# Nanobody replacements against a HEAT repeat protein

The target was a HEAT repeat domain-containing protein from Pseudomonadota, possibly a single domain of it, and the binder was a 122-residue nanobody.

Target sequence: MSTLGEILDQLHDRAQVYQILAESGDLVLMSRLDQIAVETEADVREIALGAVRAFTASADAEAWVRLIGRIQDSQSPAGACLGEMITWSMKQ

Starting nanobody: QVQLQESGGGSVQPGGSLTLSCAASGYTDGIIAIGWFRQAPGKENEGVAAIVIEIDRPTYADSVKGRFTISRDNAKDTVYLRMNSLKPEDTAIYYCASARWDSSRRNVGGYWGQGTQVTVSS

Here is the predicted structure of the unmutated complex.
Amino acid sequence: MSTLGEILDQLHDRAQVYQILAESGDLVLMSRLDQIAVETEADVREIALGAVRAFTASADAEAWVRLIGRIQDSQSPAGACLGEMITWSMKQ
Amino acid sequence: QVQLQESGGGSVQPGGSLTLSCAASGYTDGIIAIGWFRQAPGKENEGVAAIVIEIDRPTYADSVKGRFTISRDNAKDTVYLRMNSLKPEDTAIYYCASARWDSSRRNVGGYWGQGTQVTVSS
């Protein structure tokens, strides 16, 4: 089974995006996502899916190592992973 | 759940070459990416190279582009870092690292190995 396909499948539901991010406790990112969604008239799920695709397609070695470190340091690895990908995407 | 074992480190003169290996074992399906980072004494970790498994896309730090090549052997769950034209500033402990998606737990894990020393000196 495709690893990228499975990650993207987890993000089919906007409630799942919020649940994953809430498990990390990153309420500032969740508020920032809501603000971006309003400003761009985009769905939070679509923003998250776009971030995952962009990171997978374009992130460099430094970004991947930072991601792995965030995952290892977190009590909520899925939230840390998604949060880092979204944060990286915002800077591009 | 994933074990990573580095090998291939050693000492070489400037301009020399080494190939590092990272063998992955355990639950290796779901690996998203495998990469290398390095740590020299007194410095922060530096990402060196990574390969995104599904799309087989290598990426490199600017400091190693054109000198280092990352590749993988799908049959062996092994990733290689071929390092050419080595310089003293490449001296570091090199670590293999990976991110893995666990579909049954709907979660991701991060893993790294024990490290292998590379020393470049005259």

The site was largely helical. At the start, the nanobody's CDR loops and part of its framework covered hydrophobic target residues such as I7, W64 and I68, with polar ones such as S2, Q10 and Q72 alongside. Numbering is sequential along each chain, with no antibody scheme applied.

All structures and outcomes here were computed, and none was tested experimentally. Each trial was built on and compared with the reference, meaning the best design up to that point.

## Trial 1: I31N

When introduced into the nanobody, I31N was predicted to impair binding. I31, in CDR1, had only grazed target T3, and with the polar asparagine the complex could not be placed reliably. So light a contact does little to explain the loss.

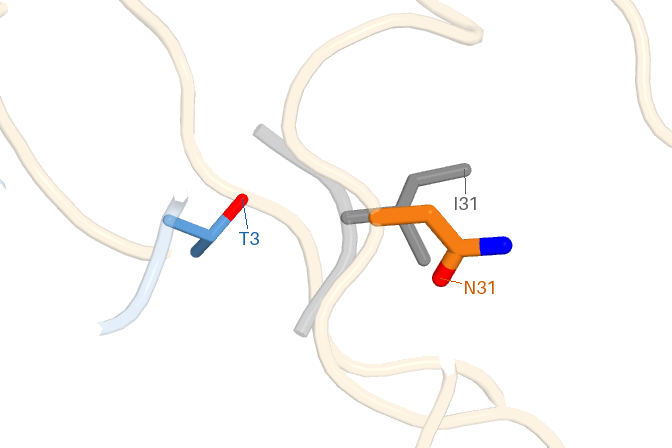
I31N beside target T3, with the old side chain in gray, the new one in orange and target residues in blue. In every panel, a dashed line is a polar contact in that particular model; the text follows the consensus of the predictions, so the two can differ.

## Trial 2: S98K and Y111W

In the model, S98K with Y111W appeared to leave the nanobody far worse at binding. Both CDR3 residues had brushed target I68, and Y111 also target Q72. The variant had no dependable pose. Added bulk, or a charge beside hydrophobic I68, may have been responsible.

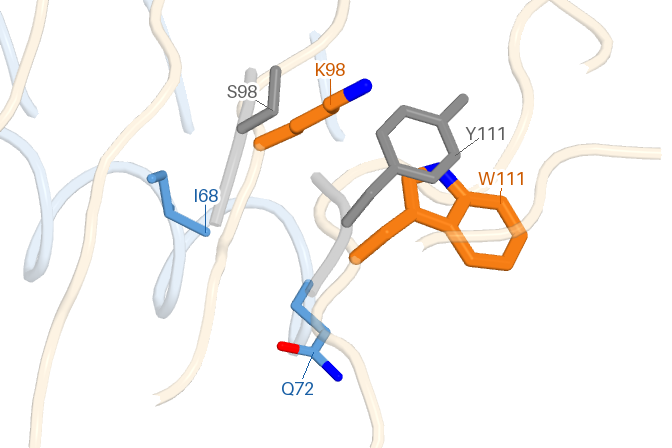
S98K and Y111W with target I68 and Q72.

## Trial 3: G30R

Predicted binding after G30R was worse than that of the reference. The long, positive arginine in CDR1 merely skimmed target T3, as glycine had, while binder R106 lost its contact with target Q10.

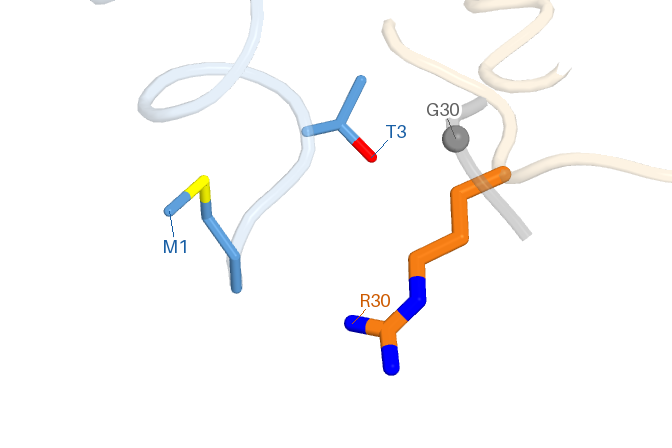
G30R with target M1 and T3.

## Trial 4: E54D and R105L

The sequence containing E54D and R105L was predicted to bind more tightly, and it became the reference. In CDR2, the shorter D54 kept the glutamate's hydrogen bonds to target S2 and the backbone of target L4. In CDR3, R105 had made no lasting contact, whereas L105 settled against target I7, Q10, L11 and I20. Binder W101 also reached target C81, though it and R106 left target Q10. Leucine on a mostly hydrophobic patch is a plausible source of the gain, but the replacements were not tested separately.

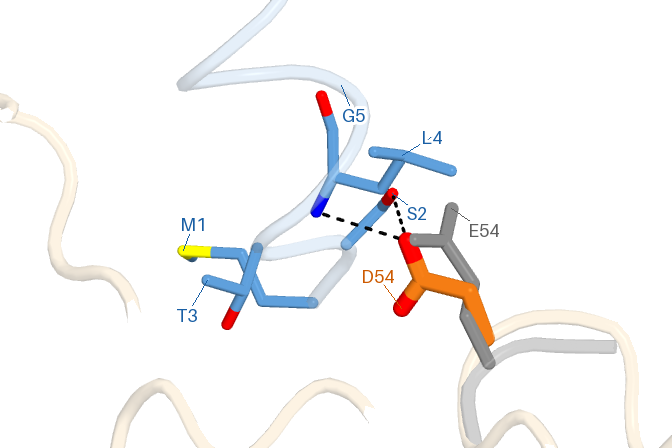
E54D with the target's N-terminal residues M1 to G5.

## Trial 5: G109F and Y111R

Introduced together, G109F and Y111R were predicted to impair binding severely. In CDR3, G109 had lain lightly against target I71, and Y111 against target I68 and Q72. No trustworthy pose emerged. A ring may not fit where glycine sat, or arginine may suit this surface poorly.

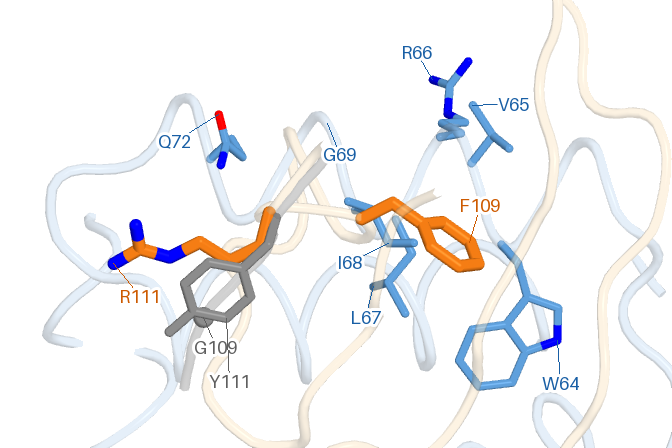
G109F and Y111R laid onto the earlier design's pose, with target residues including W64, I68 and Q72.

## Trial 6: G30N

In the model, G30N appeared to improve binding, and it was carried forward. Glycine had grazed target T3, and asparagine made no consistent contact here. Elsewhere, binder W101 gained target T56, W64 and L67, while binder D54 and R57 lost some contacts. The benefit may have been indirect, through the shape of CDR1.

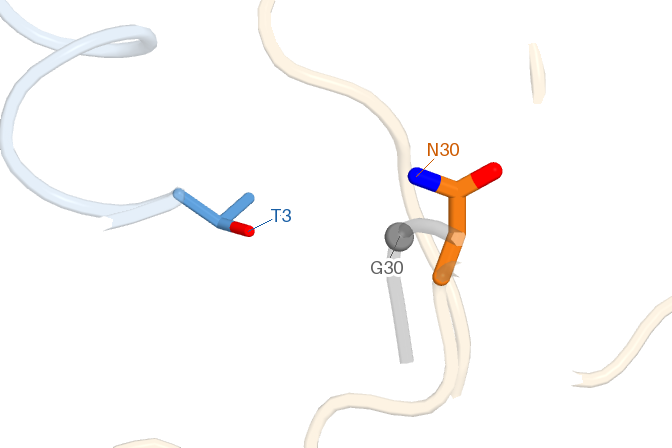
G30N with target T3.

## Trial 7: S103P

Computed binding after S103P was better than that of the reference, so this variant took its place. Proline rested on target E6, as serine had. Binder I32 and D54 gained contact with target L4, while W101 gave up its newly acquired partners. Proline restricts the backbone and may have steadied CDR3.

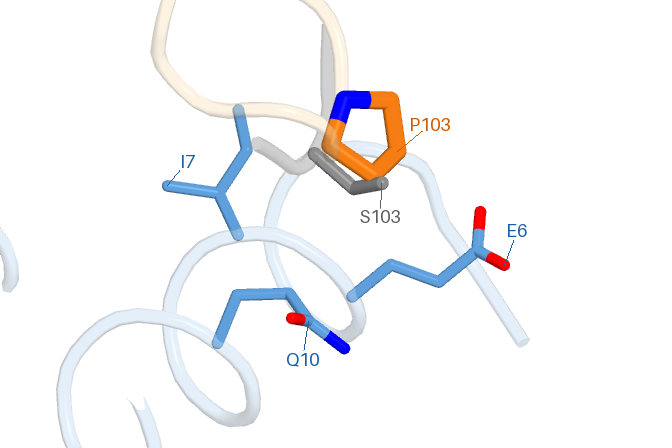
S103P with target E6, I7 and Q10.

## Trial 8: A99P

The sequence containing A99P was predicted to bind far more loosely. A99, in CDR3, had sat against target I68, and the variant's pose was unresolved. Proline lacks a backbone NH and may have distorted the base of the loop.

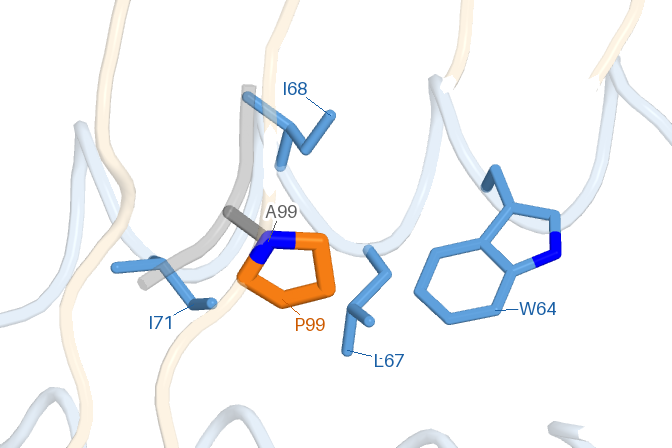
A99P with target W64, L67, I68 and I71.

## Trial 9: A50T and L105W

When introduced together, A50T and L105W impaired predicted binding. T50, in CDR2, kept alanine's contacts with target A61 and W64. W105 retained target I7, L11 and I20, hydrogen-bonded to the I7 backbone and reached target C81 and L82, but left Q10. Binder R106 lost its contact with target I20 and its salt bridge to target E23. The large ring may have displaced its neighbour, although T50 could also have contributed.

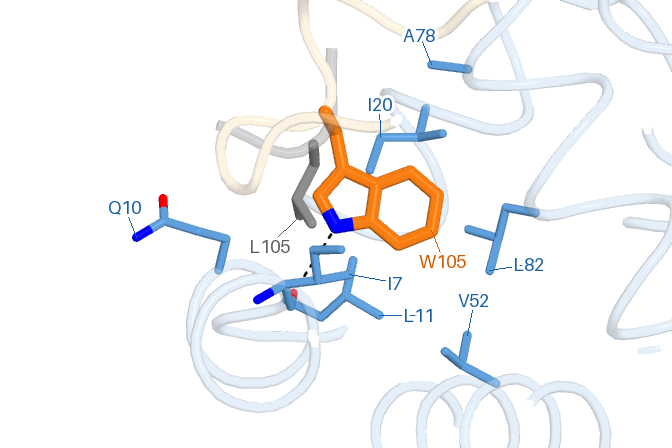
L105W among target I7, Q10, L11, I20 and L82.

## Trial 10: A99L

In the model, A99L appeared to make the nanobody much worse at binding. Alanine had touched target I68, and with leucine no reliable arrangement was found. Leucine suits a hydrophobic surface chemically, so the loop in this design may have struggled to accommodate its size.

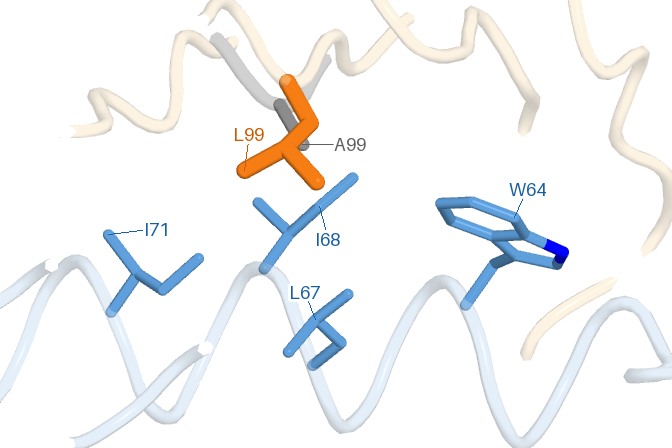
A99L with target W64, L67, I68 and I71.

## Trial 11: R57Y and G110W

Predicted binding after R57Y and G110W fell far below that of the reference. R57, in CDR2, had hydrogen-bonded to the backbone of target A57 and A59, and the backbone of G110, in CDR3, to target Q72. The variant could not be positioned with confidence. Either aromatic ring could have disrupted these polar contacts.

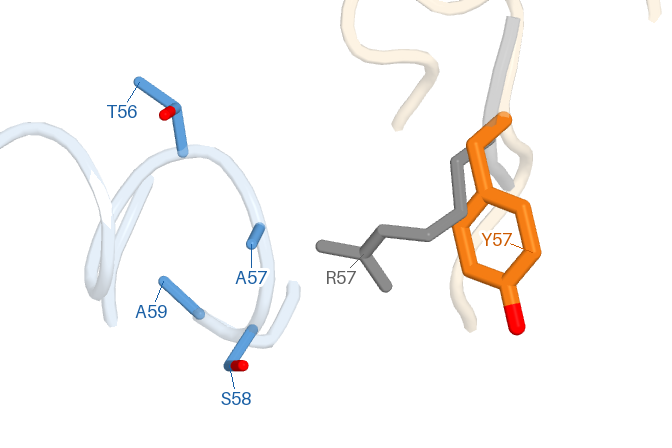
R57Y laid onto the earlier design's pose, with target T56, A57, S58 and A59.

## Trial 12: A97W

The sequence containing A97W was expected to bind much more loosely. At the start of CDR3, alanine had met only target I68, whereas tryptophan also covered target W64 and V65. However, binder I32, A50 and A99 lost target L4, A61 and I68, respectively. The ring may have acted as a wedge, gaining contacts at the expense of others.

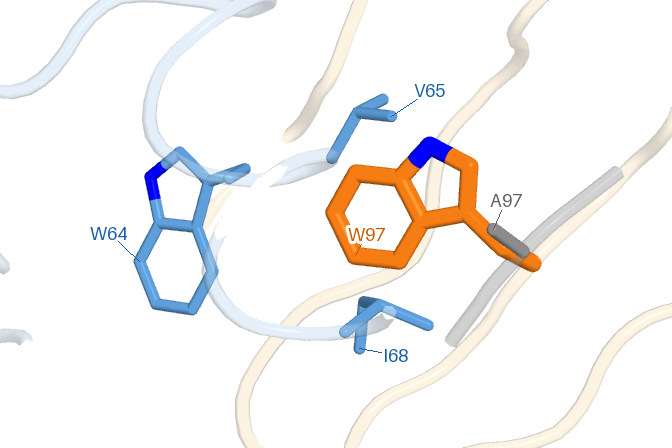
A97W with target W64, V65 and I68.

## Trial 13: D54I

On its introduction, D54I was predicted to weaken binding. D54 had hydrogen-bonded to the backbone of target T3 and L4, and isoleucine exchanged this for a contact with target I7. A carboxylate can accept bonds from exposed NH groups at the start of a helix, which probably explains why aspartate and glutamate both engaged this spot and isoleucine did not.

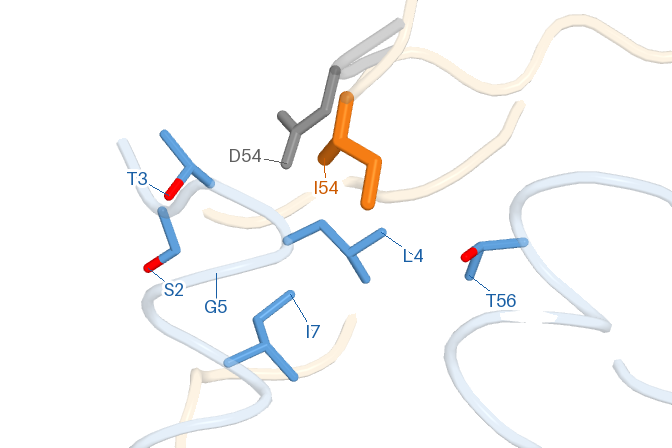
D54I with target S2, T3, L4 and I7.

## Trial 14: L105V and R106M

In the model, L105V with R106M appeared to leave binding far poorer. V105 held none of leucine's contacts with target I7, Q10, L11 and I20. M106 lay against target Q10 and I20 but, being uncharged, could not keep arginine's salt bridge to target E23. Either loss could account for the result.

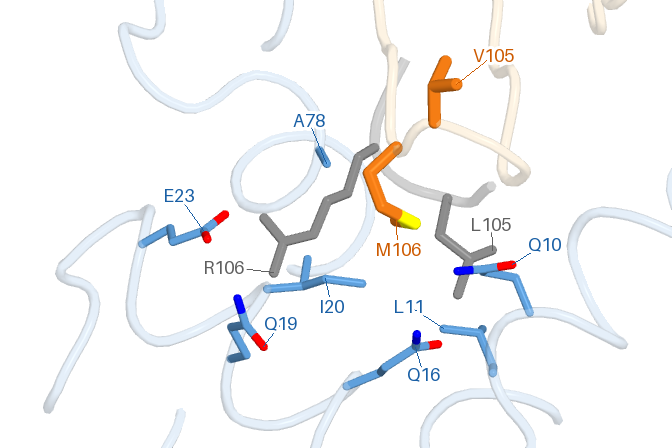
L105V and R106M with target Q10, L11, I20 and E23.

## Trial 15: W101L and R106F

Computed binding after W101L and R106F was much worse than that of the reference. W101 had spanned target I7, V52, C81 and M85, of which the smaller leucine kept only I7 and C81. F106 lost both target I20 and the salt bridge to E23. Binder G110 also lost its bond to target Q72, suggesting that the pair loosened CDR3 more widely.

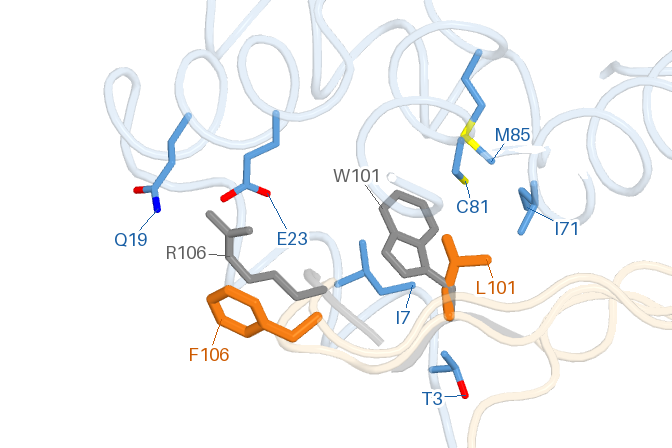
W101L and R106F with target I7, E23, C81 and M85.

## Trial 16: P103N

The sequence containing P103N was predicted to bind about as tightly as the reference, which stayed in place. Proline had rested on target E6, while asparagine hydrogen-bonded to target D9 and formed a backbone-to-backbone bond with target Q10. These gains may have been offset by losses elsewhere, including binder W101's contact with target I7.

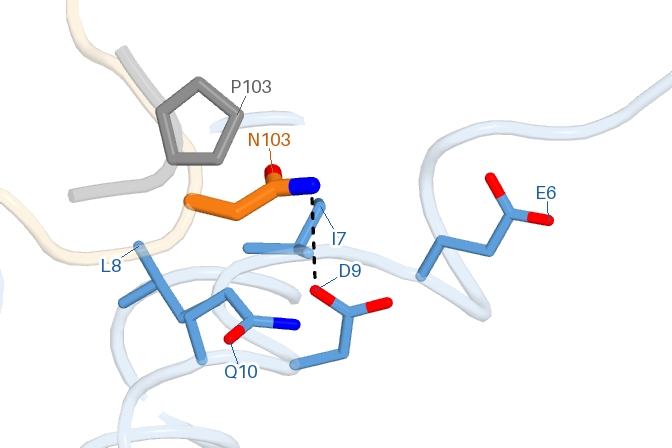
P103N with target E6, D9 and Q10.

## Trial 17: N30D

When introduced into the nanobody, N30D sharply impaired predicted binding. In the current reference, N30 hydrogen-bonded to target T3, but aspartate made no lasting contact, and binder R106 lost target I20 and E23. Aspartate has a similar shape but replaces the amide's hydrogen-bond donor with a negative charge. Since arginine had also fared poorly, this position may prefer a neutral residue.

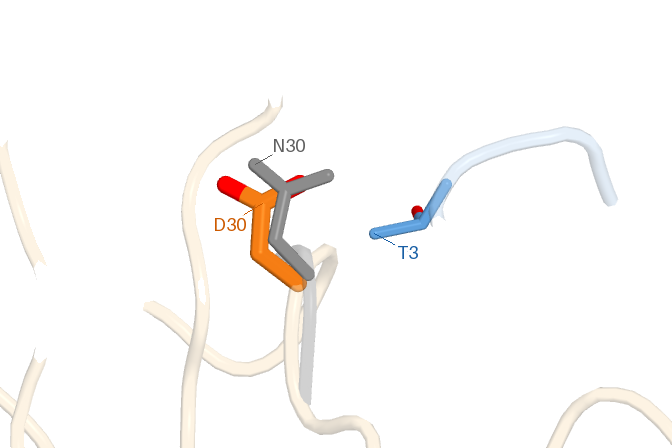
N30D with target T3.

## Trial 18: A99L and N107D

In the model, A99L with N107D appeared to improve binding, and the pair entered the reference. Where alanine had sat against target I68, L99 lightly touched target W64, L67, I68, I71, C81 and M85. Neither N107 nor D107, in CDR3, held a consistent contact, and binder I32 and A50 lost some of theirs.

A99L alone had done badly on the same reference, so N107D changed the outcome, though the contacts do not show how. It may have helped the loop accommodate leucine. N107D was never tried alone, leaving leucine's own contribution unknown.

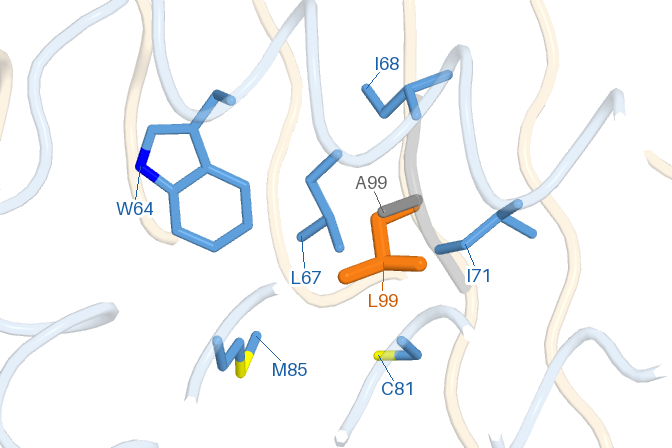
A99L among target W64, L67, I68, I71, C81 and M85.

## Trial 19: L105I

Predicted binding after L105I was far worse than that of the reference. Leucine had nestled among target I7, Q10, L11, Q16 and I20, and isoleucine held none of them. Binder W101 also lost target V52 and C81. Isoleucine, like valine, branches next to the backbone, which may prevent the fit that leucine and tryptophan achieved on this patch.

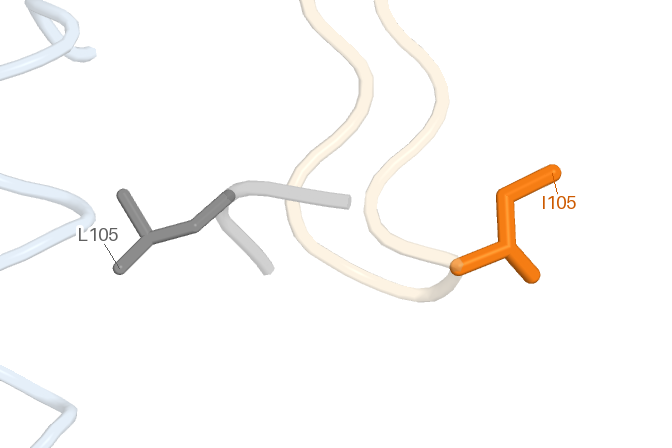
L105I with the old binder laid onto the new pose, where no target residue is close enough to be drawn.

## The resulting design

The best design was that of trial 18, carrying G30N, E54D, A99L, S103P, R105L and N107D. It was predicted to bind far better than the starting nanobody, with a confidently modelled interface.

Final nanobody: QVQLQESGGGSVQPGGSLTLSCAASGYTDNIIAIGWFRQAPGKENEGVAAIVIDIDRPTYADSVKGRFTISRDNAKDTVYLRMNSLKPEDTAIYYCASLRWDPSLRDVGGYWGQGTQVTVSS

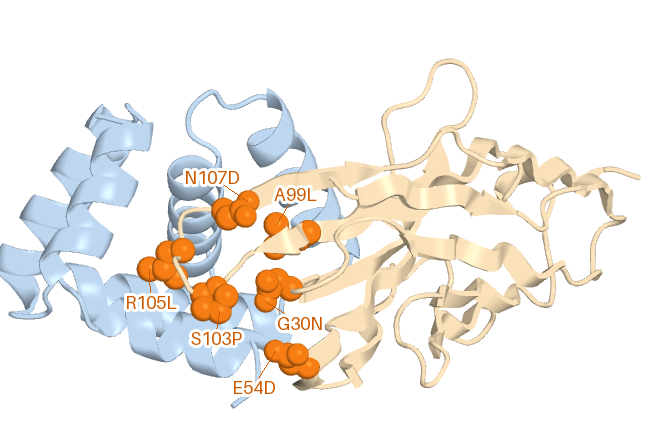
The whole final complex, with the target in pale blue, the binder in pale orange and side chains that differ from the start as orange spheres.

## What the target wants from a binder

The predictions favored hydrophobic CDR3 side chains of particular shapes. Binder W101 covered target I7, V52, C81, L82 and M85, L105 filled the patch around target L11 and I20, and V108 met target I71, P77, A78 and C81. Binder A33, A50 and V52 lay against target W64, with framework F37 on target V65 and W112 on target I68 and Q72.

Among polar contacts, they favored an acid at binder position 54 for the backbone of target T3 and L4, and a neutral amide at 30 beside target T3. The best design also kept R106 paired with target E23 and the G110 backbone bonded to target Q72, although those positions were only changed alongside others. Proline and asparagine served about equally at 103, and leucine at 99 was favored only together with D107.

The predictions argued against β-branched residues at binder position 105, a charge at 30, asparagine at 31, isoleucine at 54, tryptophan at 97 and proline at 99. Paired replacements that put large side chains at 98, 109 or 110 also did badly. Extra contacts at one position were no guarantee of better predicted binding when others were lost in exchange.